# Designing a minibinder against coactosin-like protein

The target is coactosin-like protein from Arthropoda: MTADVQVQEEVVRRVMSMTQIDRDGLRDAYSEVRDDKTEISWAVLKYEGSQVMVAAKGEAFEDFKSQFSEDERAFAYIRLQTGDEMSKRSKFLLVTWVGLGVSPIKKAMMSTDKALVKEILANFSVELTLESMEELDIEVFRQELVKAGGANYGTGIRE

The starting minibinder is: SGPLRRFAETIDDNGRPITVDVEIPEDDEPQQDLFLELMEFARENDLSAEELIVLMERVAFHNPEHRPFLERVIQAVRRAAAQ

Folding the sequences together gives this model.
Amino acid sequence: MTADVQVQEEVVRRVMSMTQIDRDGLRDAYSEVRDDKTEISWAVLKYEGSQVMVAAKGEAFEDFKSQFSEDERAFAYIRLQTGDEMSKRSKFLLVTWVGLGVSPIKKAMMSTDKALVKEILANFSVELTLESMEELDIEVFRQELVKAGGANYGTGIRE
Amino acid sequence: SGPLRRFAETIDDNGRPITVDVEIPEDDEPQQDLFLELMEFARENDLSAEELIVLMERVAFHNPEHRPFLERVIQAVRRAAAQ
Repeated sequence: MTADVQVQEEVVRRVMSMTQIDRDGLRDAYSEVRDDKTEISWAVLKYEGSQVMVAAKGEAFEDFKSQFSEDERAFAYIRLQTGDEMSKRSKFLLVTWVGLGVSPIKKAMMSTDKALVKEILANFSVELTLESMEELDIEVFRQELVKAGGANYGTGIRE
Repeated sequence: SGPLRRFAETIDDNGRPITVDVEIPEDDEPQQDLFLELMEFARENDLSAEELIVLMERVAFHNPEHRPFLERVIQAVRRAAAQ
């Protein structure tokens, strides 16, 4: 790697690291959502200035929907049950919410920030990027999980 | 489209103040807002001219409808830094 390439990589790293991640908070929320013995089935992460942190946790999908607005960026991690009565399995979705009123800079930075969030919220079956309240629909989420499971069958991967 | 208006903002390039200027139509509020937000972001985060250009290239990649404008702003930053 030449010296010029190292300088460019350092510049990219500085710009990418403008956002701070509350790693301990995210890790705790991740563990709670993955633990199917708890009632907590979702966590929503929001920006407080340049810091991404847990803003809400809960169980009811209607409360989950209420976390999102057109002027905000957010991430979310949510557990849903799939399968029939005899073979129910917990599946996880990562949601990236980019409200329609979010600026081009914030949208661009969020793409970079998502990579940092995924280092902690590492295990999920489906990733969705959403911008409208109509897309926040539990049956749509379940359909996406089913589609991903079908794709996994095609690759030989088992749930 | 309205008449063009000059927007000029000063940022700090590694301890040296530079003035970045562009002309934007008076009625193009999205471009005006983007320019001002970029300059404010650079000031708030102490970005050098080079770092601001890297940011603008990434913003253009994720917002291709803004790329022609962002290329103009990138050139304005380069001109200001070359003074």

All structures and binding outcomes here are computed predictions, and none is an experimental measurement.

## Helix 2 and its neighbours

What does L55E+H66I do to the starting binder? Predicted affinity is far lower, so the start remains the running best. Binder Leu55 and His66 originally rest against target Val15 and Pro104, respectively, but the variant cannot be placed reliably. A charge beside the nonpolar valine may be costly, though either edit could be responsible.

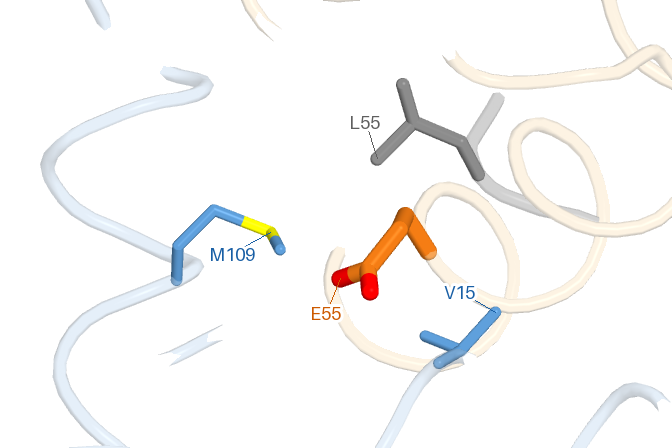
L55E is shown near target Val15 and Met109, with the old side chain gray, the new one orange and target residues blue. Dashes in these pictures mark polar contacts in a single prediction; the text counts only contacts that most of the models share.

How does R58M+H62V fare? It ranks better and becomes the running best. Binder Arg58 hydrogen-bonds to target Thr112, whereas Met58 only grazes Val12, Ala108 and Thr112. At binder position 62, packing shifts from target Ala108 and Ser111 to Lys107 and Ala108. This patch may prefer nonpolar partners, even at the price of a hydrogen bond.

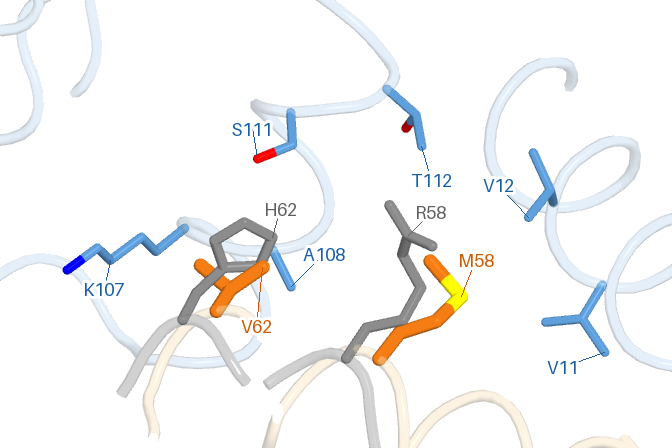
R58M+H62V is shown with target Val11, Val12, Lys107, Ala108, Ser111 and Thr112.

## Helix 1 and the adjoining loop

What happens with N45W+L47D? This step ranks worse and is dropped. Binder Trp45 lies against target Arg14 and Met18 but lacks the backbone hydrogen bond that Asn45 makes to Arg14. Binder Asp47 forms a salt bridge with that arginine, which Leu47 only brushes. The new charge pair apparently fails to make up for what is lost.

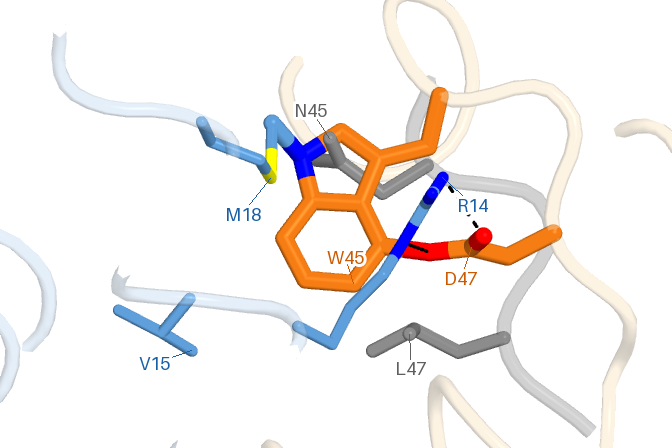
N45W+L47D appears beside target Arg14, Val15 and Met18.

Where does L38Y+E50K rank? Far below the running best. Binder Tyr38 meets target Ile105 just as leucine does, while Lys50 keeps only a trace of Glu50's packing against target Val7. Extra bulk or the reversed charge could be the cause, but these modest contact changes do not explain so large a drop.

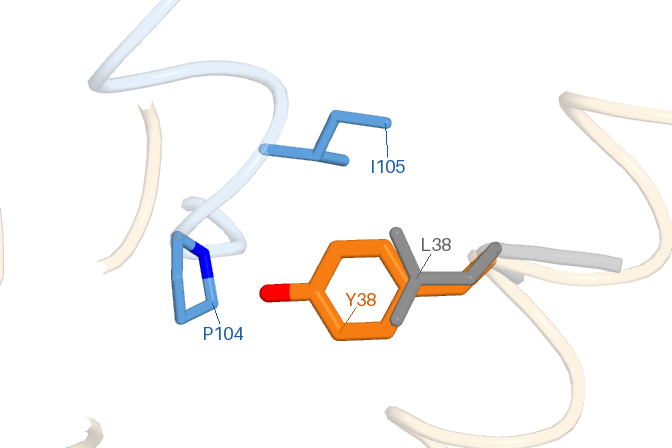
L38Y is drawn with target Pro104 and Ile105.

And F41P+L55I? It gives a far poorer predicted binder. In the running best, Phe41 spans target Met18, Ile105 and Met109, while Pro41 holds no lasting contact. Binder Ile55 reaches target Val15, where Leu55 now has no stable partner. Proline removes a broad nonpolar surface and tends to disrupt helices, making it the likelier cause.

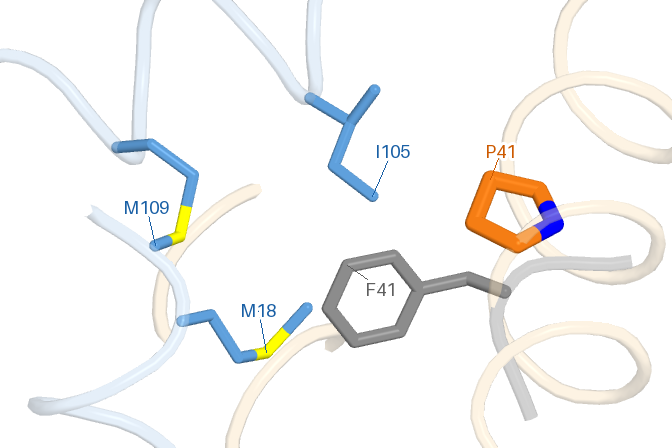
F41P is shown with target Met18, Ile105 and Met109.

## Along helix 2

Does E51Y+L55M shift the ranking? It stays about the same, and the running best is kept. Binder Glu51 packs against target Val11 and forms a salt bridge with Arg14. Tyr51 gives up the bridge but lies against Val7, Glu10 and Val11 and hydrogen-bonds to Glu10. Binder Met55 makes only glancing contacts, and Leu47 settles against target Arg14. The gains and losses plausibly cancel.

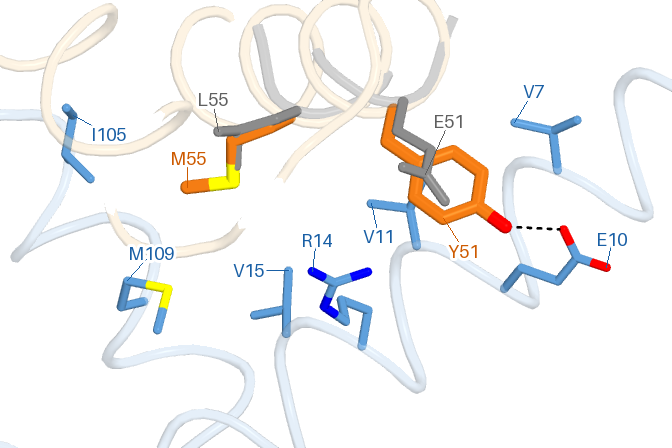
E51Y+L55M appears among target Val7, Glu10, Val11, Arg14, Val15, Ile105 and Met109.

What about L47V+V54E? Predicted affinity is essentially unchanged, and neither edit is carried forward. Binder position 47 remains loosely engaged, while Glu54 loses valine's contacts with target Gln8 and Val11. Binder Phe41 also leaves target Ile105, but new packing by binder Leu34, Glu51 and Met58 may compensate.

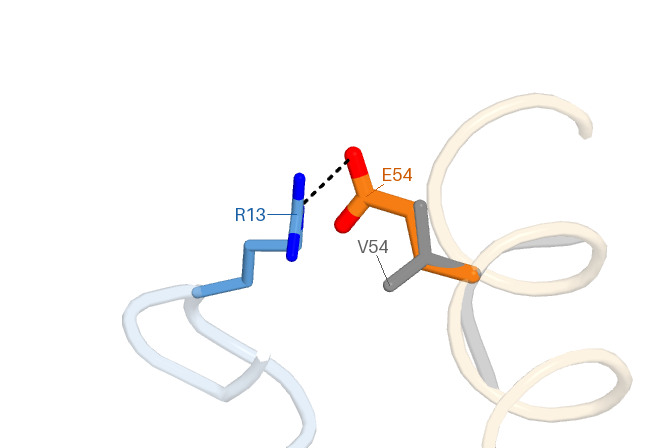
V54E is shown with target Arg13, with the old binder laid onto the new pose.

How does E57S+V59S compare with the running best? It ranks far worse. Binder position 57 loses only a faint touch on target Gln8. Binder Val59, however, nestles among target Pro104, Ile105 and Ala108, and Ser59 exchanges that packing for a hydrogen bond to the Pro104 backbone. In such a nonpolar spot, the packing is probably worth more.

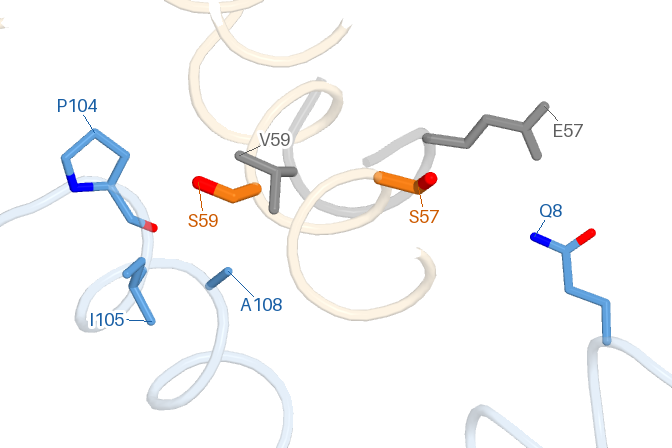
E57S+V59S is drawn with target Gln8, Pro104, Ile105 and Ala108.

What follows from E51R+V59L? Predicted affinity is much lower. The variant has no dependable pose, so only the old contacts offer clues. Binder Arg51 would put a positive charge where glutamate pairs with target Arg14, and Leu59 may crowd the space that valine fills.

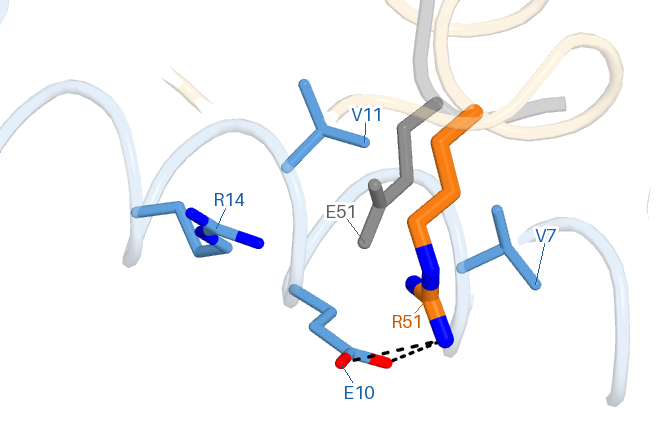
E51R appears with target Val7, Glu10, Val11 and Arg14.

## Around target Pro104 and Ile105

What is the effect of E37R+V59M? The result is a far poorer predicted binder, with no trustworthy placement on the target. Binder Glu37 normally hydrogen-bonds to target Ser103 and leans on Ile105. Arginine may be unwelcome near target Lys106, and binder Met59 may be too long for its site, but this step cannot separate the two.

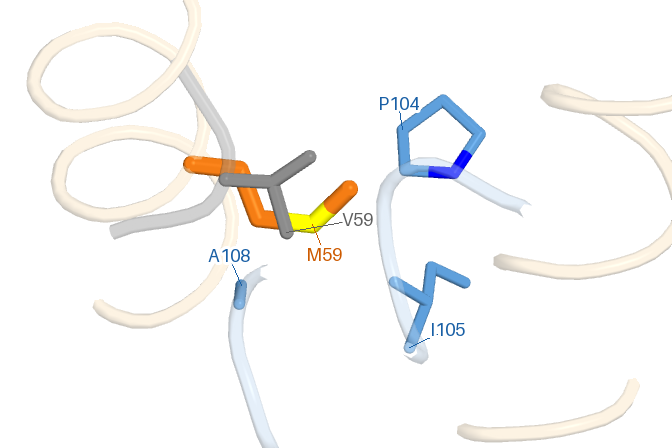
V59M is shown with target Pro104, Ile105 and Ala108, with the variant laid onto the earlier design's pose.

Where does L34A+L47E land? It ranks far worse, and its position on the target is uncertain. Alanine would have less reach toward target Pro104, which binder Leu34 covers. Binder Glu47 is also suspect, since both steps with an acid there lose ground, while the one with valine does not.

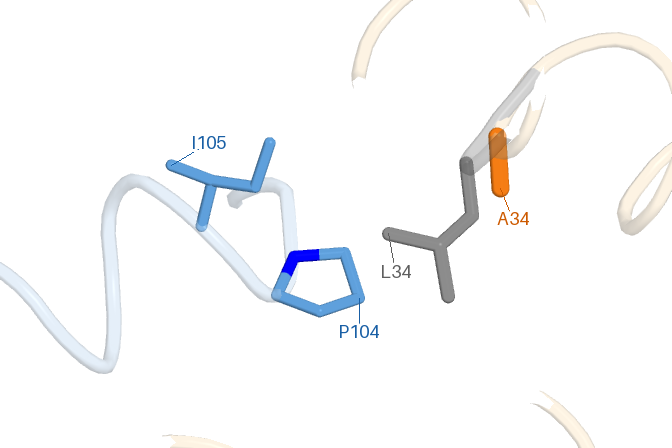
L34A is shown with target Pro104 and Ile105, with the variant overlaid on the earlier design's pose.

What does L38A+V59T bring? Predicted affinity is higher, and this becomes the running best. Binder Ala38 largely withdraws from target Ile105, while Thr59 keeps Pro104 and Ile105 but lets go of Ala108. Binder Leu34, Glu50 and Glu51 gain packing against target Ile105, Val11 and Val15, respectively. Threonine shares valine's branched shape, and the smaller residue at 38 may let the helices settle.

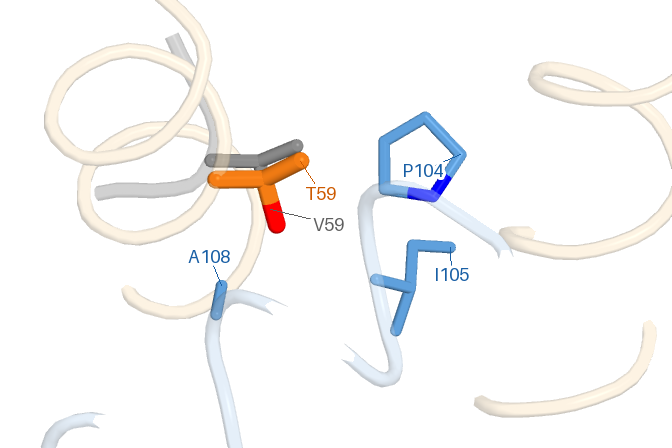
V59T is drawn beside target Pro104, Ile105 and Ala108.

## The face of helix 1

How does F41M+E50A turn out? It is a better predicted binder and takes over as the running best. Binder Phe41 at this stage touches target Met18 and Ile105, whereas Met41 touches Ile105 and Met109. Binder Ala50 keeps glutamate's contact with target Val11. A flexible methionine may fit more closely, or an uncharged residue may suit that valine better.

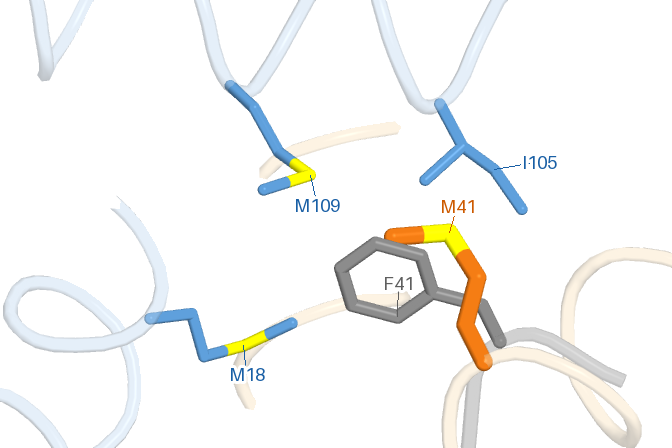
F41M appears with target Met18, Ile105 and Met109.

What comes of E37W+M58Q? Predicted affinity is far lower, and no reliable complex emerges. The edits replace binder Glu37, which hydrogen-bonds to target Ser103, and Met58, which now rests on target Thr112. Tryptophan's bulk and glutamine's polarity are both plausible causes.

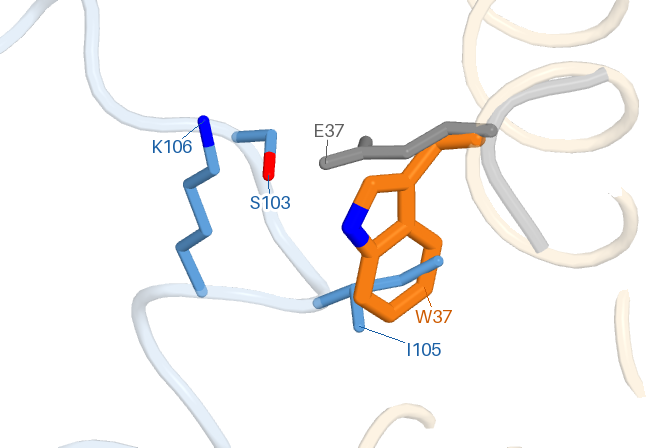
E37W is shown with target Ser103, Ile105 and Lys106, with the variant laid onto the earlier design's pose.

How does E37Y+M58V rank? Far worse than the running best. Binder Tyr37 lies against target Ile105 and Lys106 without the Ser103 hydrogen bond, and the shorter Val58 only skims Ala108 and Thr112. Binder Thr59 gains target Ala108, but binder Met41 loses target Ile105. The added packing seems a poor substitute for the old contacts.

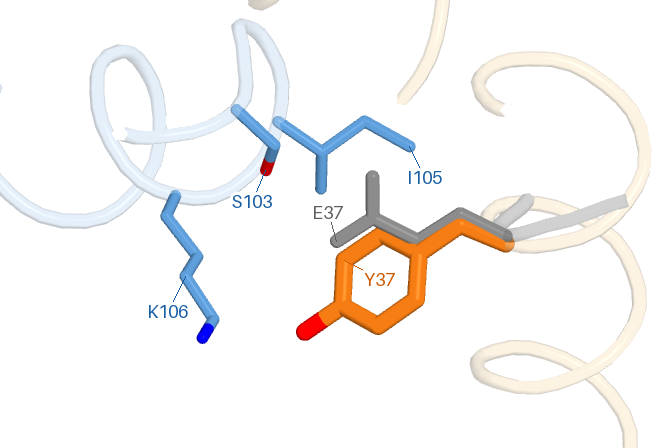
E37Y is drawn with target Ser103, Ile105 and Lys106.

And what of E37T+N63L? It is a much poorer predicted binder and is set aside. Binder Thr37 touches target Ser103, Ile105 and Lys106, and Leu63 touches Pro104 and Lys107, but the hydrogen bonds to Ser103 and the Pro104 backbone are gone. Binder Met56, Thr59 and Val62 also lose some packing. New contacts, including a hydrogen bond from binder Asn45 to target Ser50, apparently cannot offset this.

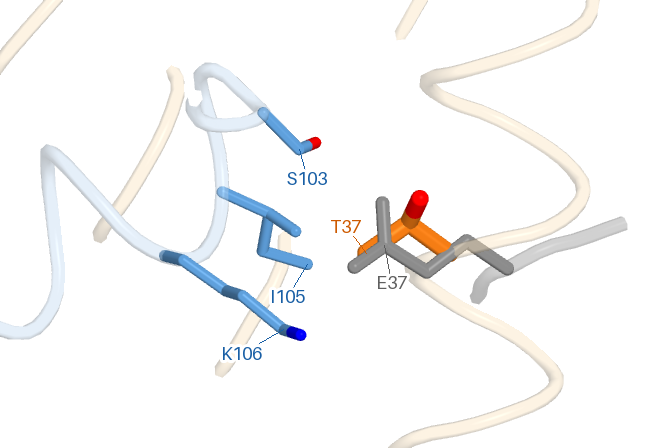
E37T appears beside target Ser103, Ile105 and Lys106.

## The whole interface

The overall best design carries L38A+F41M+E50A+R58M+V59T+H62V. It ranks far better than the start, and its interface is predicted with confidence.

Its sequence is: SGPLRRFAETIDDNGRPITVDVEIPEDDEPQQDLFLEAMEMARENDLSAAELIVLMEMTAFVNPEHRPFLERVIQAVRRAAAQ

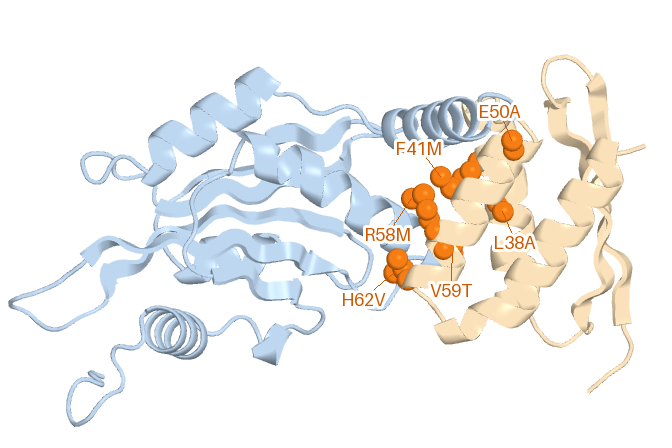
The final complex shows the target in pale blue and the binder in pale orange, with side chains that differ from the start as orange spheres.

What does this target want from a binder? The predictions favor a largely nonpolar face, although paired edits leave each position's role an inference. Binder Leu34, Met41, Met56, Thr59 and His66 surround target Pro104 and Ile105. Binder Ala50, Val54 and Leu55 cover the target's Val11 and Val15 patch, while Met58 and Val62 meet target Thr112, Lys107 and Ala108. Position 59 seems to need compact, branched valine or threonine, position 41 a sizeable nonpolar side chain, and positions 38 and 50 no more than alanine.

Polar anchors complete the fit: binder Glu37 with target Ser103, binder Asn63 with the target's Pro104 backbone, and binder Asn45 and Glu51 with target Arg14. Every step replacing Glu37 ranks far worse, whereas tyrosine at 51 and glutamate at 54 are tolerated in their pairs. On the binder, the predictions favor avoiding proline at 41, extra bulk at 38, acids at 47 and 55, positive charges at 50 and 51, and serine or longer side chains at 59.